Student: The site on this Deinococcus acetyltransferase-like protein mixes a strand's backbone, a glutamate-rich loop and a helix bearing both aromatic and basic side chains. How can one minibinder suit all three?

The target is: MTGDLQVRNDAAQSRYELTQGGEVLGYAEYEAQGDTLDFTHTQVSEEHQGEGLGERLVRGALDDVRAQGQKVIASCPFVGSFIRKHAEYGDLLA

The starting binder is: SEFVDLDKLTPEEIEILRELASTPEERAIARAMARDPEYRKVGYAYLMYADIGVPIEELLEMFA

Tutor: Each edit probes that question. Every structure and effect on binding here comes from computation, with nothing measured.

Student: The first design has Tyr44Asn. Binder Tyr44, in the third helix, hydrogen-bonds to target Gln49. What happens?

Tutor: The modelled interaction gets much weaker. Asn44 touches Gln49 without the hydrogen bond, probably because it lacks tyrosine's reach. The starting binder remains the working design until something improves on it.

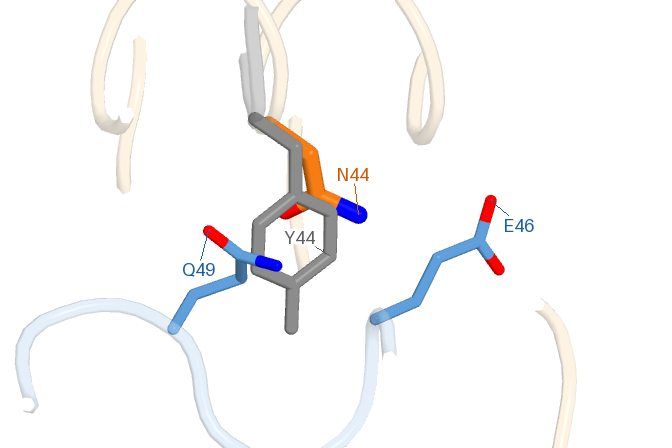
Tyr44Asn near target Glu46 and Gln49, with the old side chain gray, the new one orange and target residues blue. Throughout, dashed lines are the polar contacts of just the one model drawn; some don't hold up in repeat predictions, and the text doesn't count them.

Student: What about Ala32Glu with Asp51Glu? Ala32 has no steady contact, while Asp51 hydrogen-bonds to the backbone of target Gly52, near the similarly charged target Glu51.

Tutor: The pair is expected to hurt. The binder's new Glu51 keeps that bond and rests against Gly52, and Glu32 makes no lasting contact. These contacts don't explain the loss.

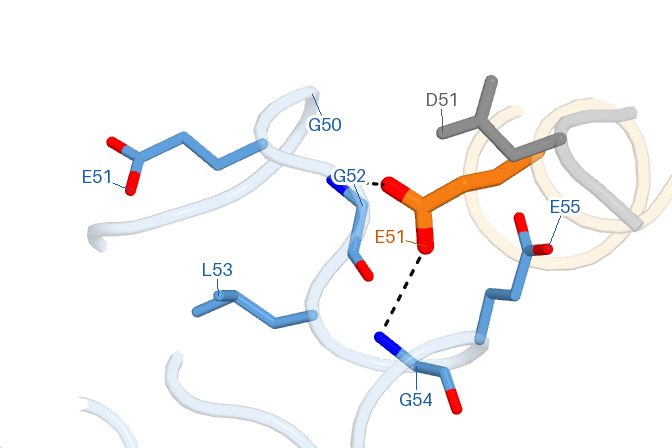
Asp51Glu beside target Gly50 through Glu55.

Student: And Tyr44Arg with Ile52Met? Tyr44 bonds to target Gln49, and Ile52 sits among target Glu55, Phe78, Ser81 and Phe82.

Tutor: That is predicted to be very harmful. Met52 keeps the same neighbours, while Arg44 trades the Gln49 bond for one to target Glu46's backbone. Replacing a ring and a branched side chain with flexible ones may loosen the fit, but either edit could be responsible.

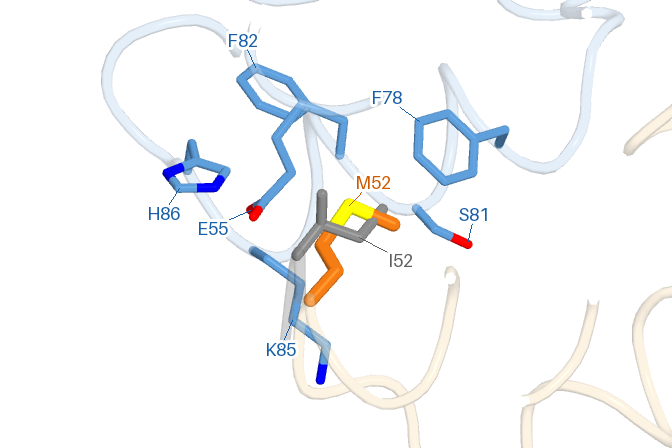
Ile52Met among target Glu55, Phe78, Ser81 and Phe82.

Student: Next come Arg27Gln and Glu58Lys. Arg27 forms a salt bridge with target Glu51, and Glu58 pairs with target Arg84 and Lys85.

Tutor: Together they are predicted to be strongly deleterious. Neither new residue holds a contact. The lost charge pairing is a likely cause, perhaps compounded by putting lysine near a positive patch.

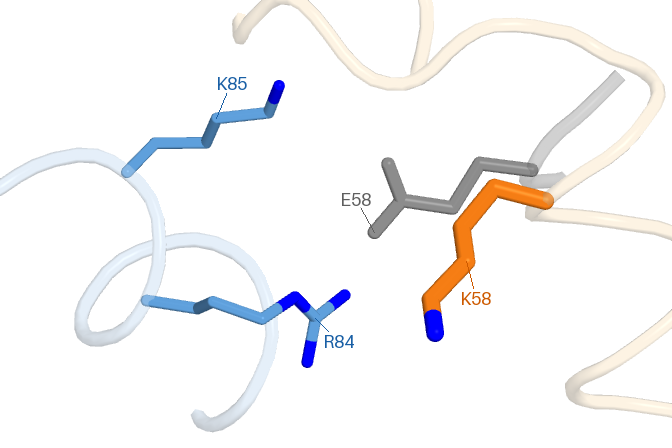
Glu58Lys with target Arg84 and Lys85.

Student: How about Phe3Tyr, Arg27Asn and Arg40Lys? Phe3 lies across the target's strands, including Tyr27 and Gln43. Arg27 pairs with target Glu51, and Arg40 with target Glu46.

Tutor: The modelled interaction gets weaker. Tyr3 adds a hydrogen bond to target Val24's backbone and Lys40 keeps its salt bridge, but Asn27 has no partner. Binder Leu6 and Asp7 also lose some contact with target Thr42, so the losses may outweigh the gain.

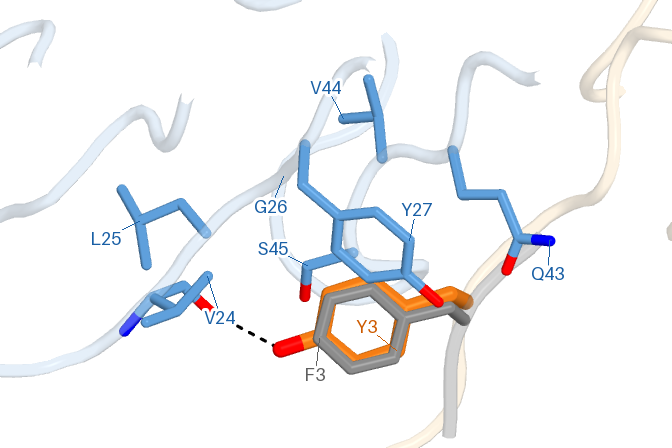
Phe3Tyr near target Val24, Tyr27, Gln43 and Val44.

Student: Another design has Asp7Pro, Arg40His and Tyr44His. Asp7 hydrogen-bonds to target His41 and Thr42, while Arg40 and Tyr44 engage target Glu46 and Gln49.

Tutor: It is expected to hurt badly. His40 has a hydrogen bond in place of the salt bridge, and His44 merely touches its neighbours. Pro7 loses the target, and binder Leu6 loses its backbone bond to Thr42, suggesting that proline distorts this loop. The histidines may share the blame.

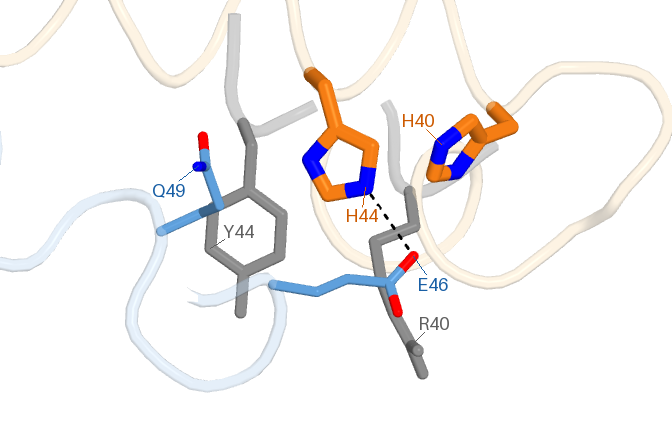
Tyr44His and Arg40His beside target Glu46 and Gln49.

Student: What of Thr10Ser and Thr23Ser in the loops, with Ile29Leu in the second helix? None of the old residues steadily touches the target.

Tutor: They are predicted to be neutral. The replacements also stay off the target, and such conservative edits probably preserve the fold. They aren't carried forward.

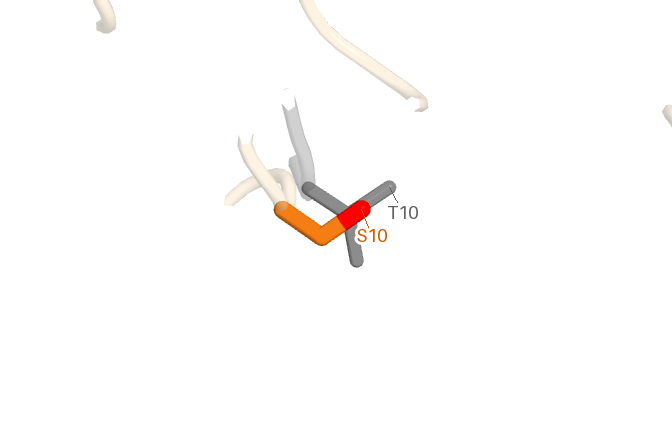
Thr10Ser, with no target residue close enough to draw.

Student: And Asp5Asn? Asp5, in the binder's strand, only grazes target Thr42 and Gln43.

Tutor: This is predicted to be harmless, with no real gain. Asn5 settles against Gln43, and the charge here seems to matter little. The working design is unchanged.

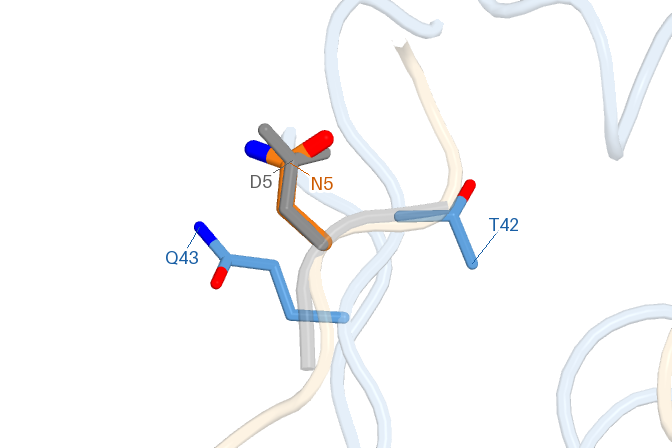
Asp5Asn beside target Thr42 and Gln43.

Student: What does Ile52His do, where isoleucine meets target Glu55, Phe78, Ser81 and Phe82?

Tutor: It is predicted to be very harmful. No reliable bound arrangement emerges, so the new contacts are unknown. A flat, polar ring plausibly suits those phenylalanines poorly.

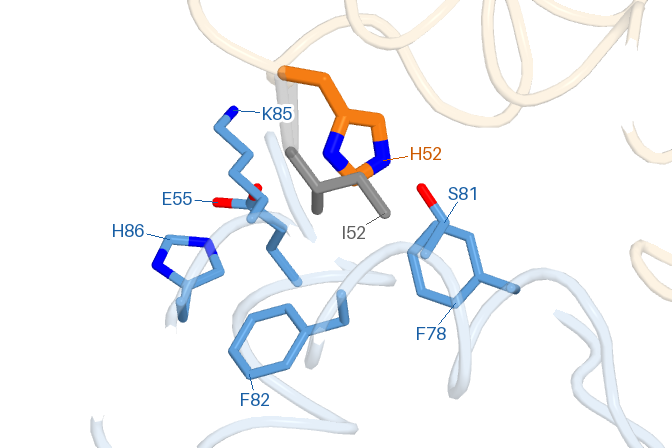
Ile52His among target Glu55, Phe78, Ser81 and Phe82.

Student: Now take Glu2Pro, Met48Asn and Glu61Arg. Glu2 touches target Glu46 and bonds to its backbone, Met48 touches target Val44, and Glu61 has no steady partner.

Tutor: The modelled interaction gets stronger, and this becomes the working design. Pro2 keeps the backbone bond and touches target Glu47. Asn48 hydrogen-bonds to target Gly54's backbone and meets target Phe78. Arg61 stays free, and binder Asp7 lets go of target His41. The new bond may help, as may less negative charge facing an acidic loop, but no edit is isolated.

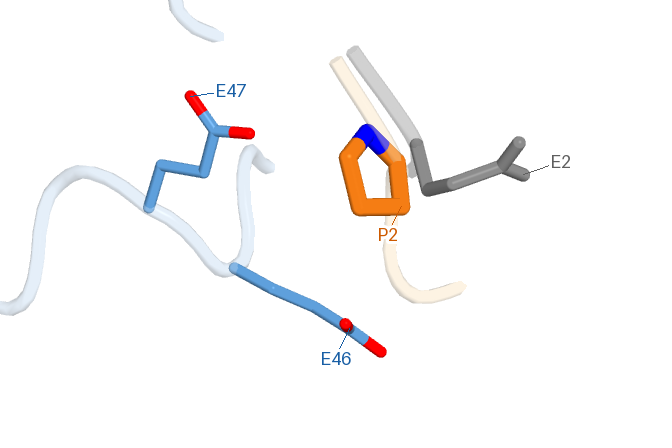
Glu2Pro beside target Glu46 and Glu47.

Student: From there, what about Asp5Ser and Glu25Asp? Asp5 now rests against target Gln43, and Glu25, in a loop, has no steady contact.

Tutor: The pair is expected to help, and both join the working design. Ser5 only brushes the target and Asp25 stays clear. However, binder Leu6 regains its packing against target Thr42, and Asp7 recovers target His41 while losing a bond to target Phe78's backbone. Perhaps the whole segment seats better.

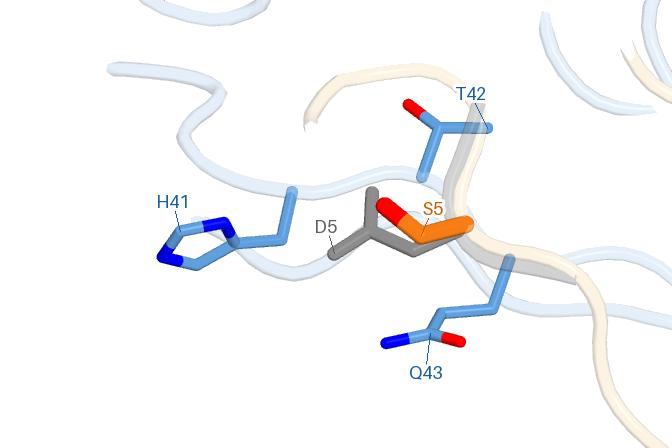
Asp5Ser near target His41, Thr42 and Gln43.

Student: Then Ser1Pro, Leu6Ile and Ile52Lys? Ser1 grazes target Glu46. Leu6 bonds to target Thr42's backbone and touches target Val44 and Phe78, and Ile52 lies against the phenylalanines.

Tutor: These are predicted to be strongly deleterious, leaving no dependable model of the complex. Given Ile52His, a charge at that hydrophobic spot is my main suspect, though the other edits may contribute.

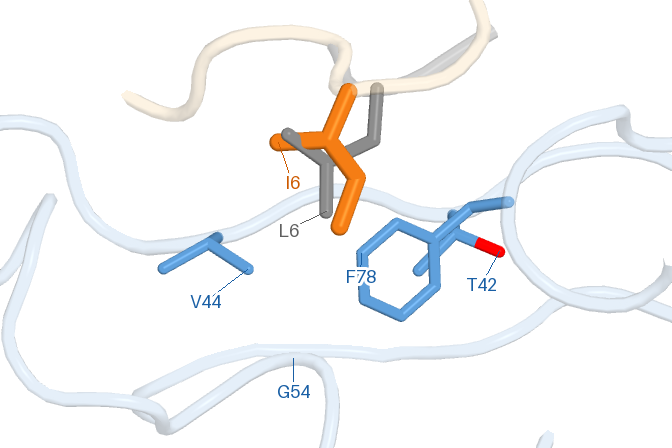
Leu6Ile with target Thr42, Val44, Gly54 and Phe78.

Student: What about Val4Ala, Ser5Asp and Ile52Glu? Val4 pairs its backbone with target Val44 and touches target Glu46, Ser5 skims target Thr42 and Gln43, and Ile52 has the same neighbours as before.

Tutor: They are expected to hurt greatly, and the binder can't be placed with confidence. Glutamate would face the phenylalanines and the negative target Glu55, probably a poor match. Ala4 might also give up packing.

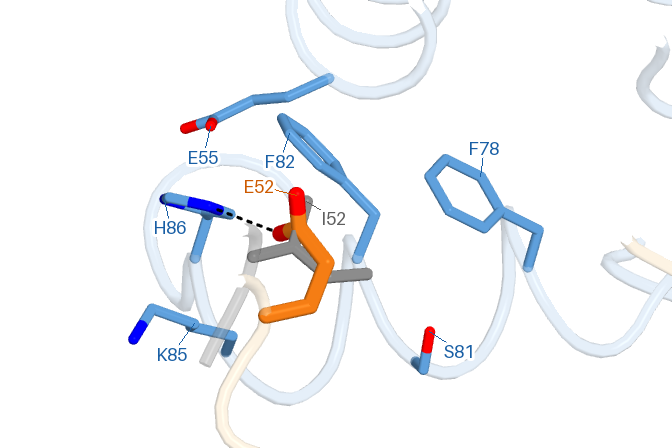
Ile52Glu among target Glu55, Phe78, Ser81 and Phe82.

Student: And Arg40Gln with Tyr49Pro? Arg40 pairs with target Glu46, while Tyr49 touches target Phe78 and hydrogen-bonds to its backbone.

Tutor: This design is predicted to be very harmful to binding, with no trustworthy placement. Proline likely disrupts the third helix, and glutamine cannot form a salt bridge.

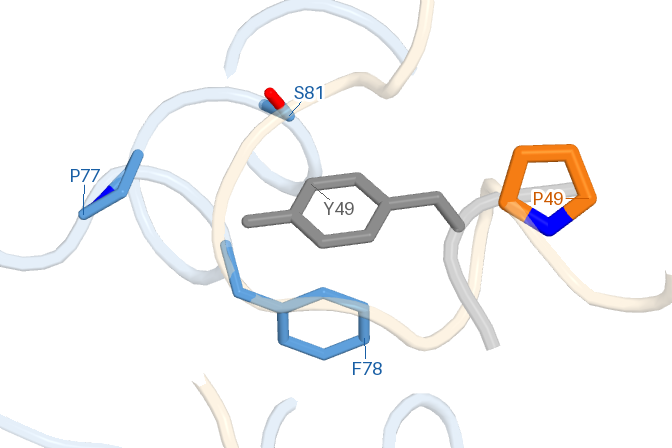
Tyr49Pro laid onto the working design's pose, near target Pro77, Phe78 and Ser81.

Student: What does Gly43Ala do? Gly43 sits in that helix without steady target contact.

Tutor: It is predicted to be beneficial and enters the working design. Ala43 itself stays off the target, but binder Lys41 now meets target Glu46, and binder Tyr44 gains packing against target Gln49 and Gly50. Alanine favors helices more than glycine does, so it may steady these neighbours.

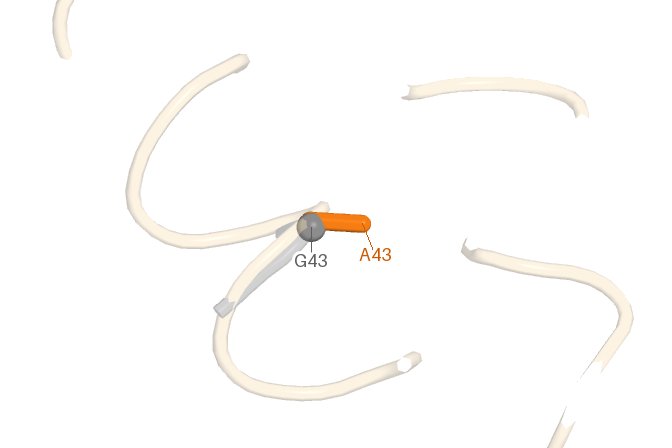
Gly43Ala, with no target residue near enough to show.

Student: How about Arg27Phe, Arg31Ile and Asn48Ile? Arg27 now lacks a steady partner, and Arg31 pairs with target Glu51. Asn48 bonds to the backbones of target Gly50 and Gly54 and touches target Phe78.

Tutor: The set is expected to hurt severely, and its bound position is uncertain. Hydrophobic replacements can supply neither the salt bridge nor those hydrogen bonds, which may explain it.

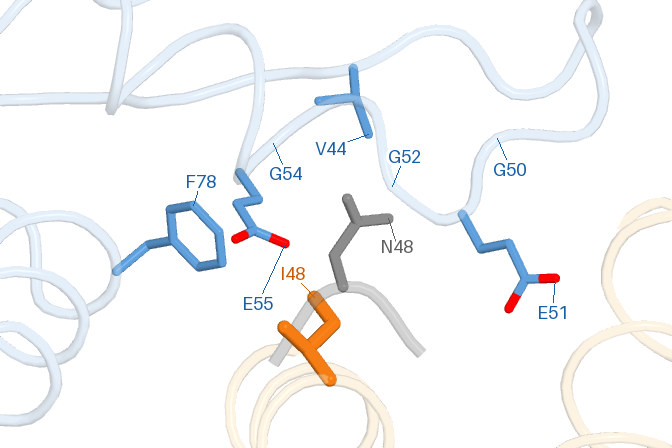
Asn48Ile laid onto the working design's pose, near target Val44, Gly50, Gly54 and Phe78.

Student: Which design comes out best overall?

Tutor: The one carrying Glu2Pro, Asp5Ser, Glu25Asp, Gly43Ala, Met48Asn and Glu61Arg. Its modelled interaction is much stronger than the starting binder's, and its interface is confidently predicted.

Its sequence is: SPFVSLDKLTPEEIEILRELASTPDERAIARAMARDPEYRKVAYAYLNYADIGVPIEELLRMFA

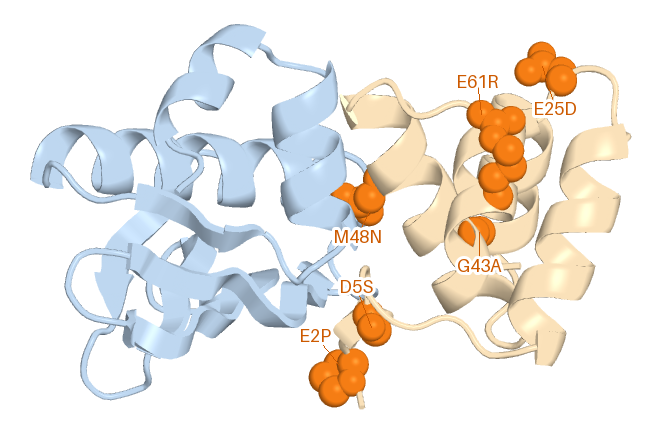
The final complex, with the target pale blue, the binder pale orange and side chains that differ from the start as orange spheres.

Student: So what does this target want from a binder?

Tutor: The predictions favor backbone pairing from binder positions 2, 4 and 6 to target Glu46, Val44 and Thr42, supported by hydrophobic Phe3 and Leu6 and hydrogen-bonding Asp7. In the third helix they favor alanine at 43, tyrosine at 44 and isoleucine at 52, against the target's phenylalanines. With less certainty, since these changed only in groups, they favor Asn48 and Tyr49 bonding to target backbone, Arg31 facing target Glu51, and Glu58 facing target Arg84 and Lys85. They argue against polar or charged residues at 52, a short side chain at 44, proline at 7 or 49, and stripping away those salt bridges.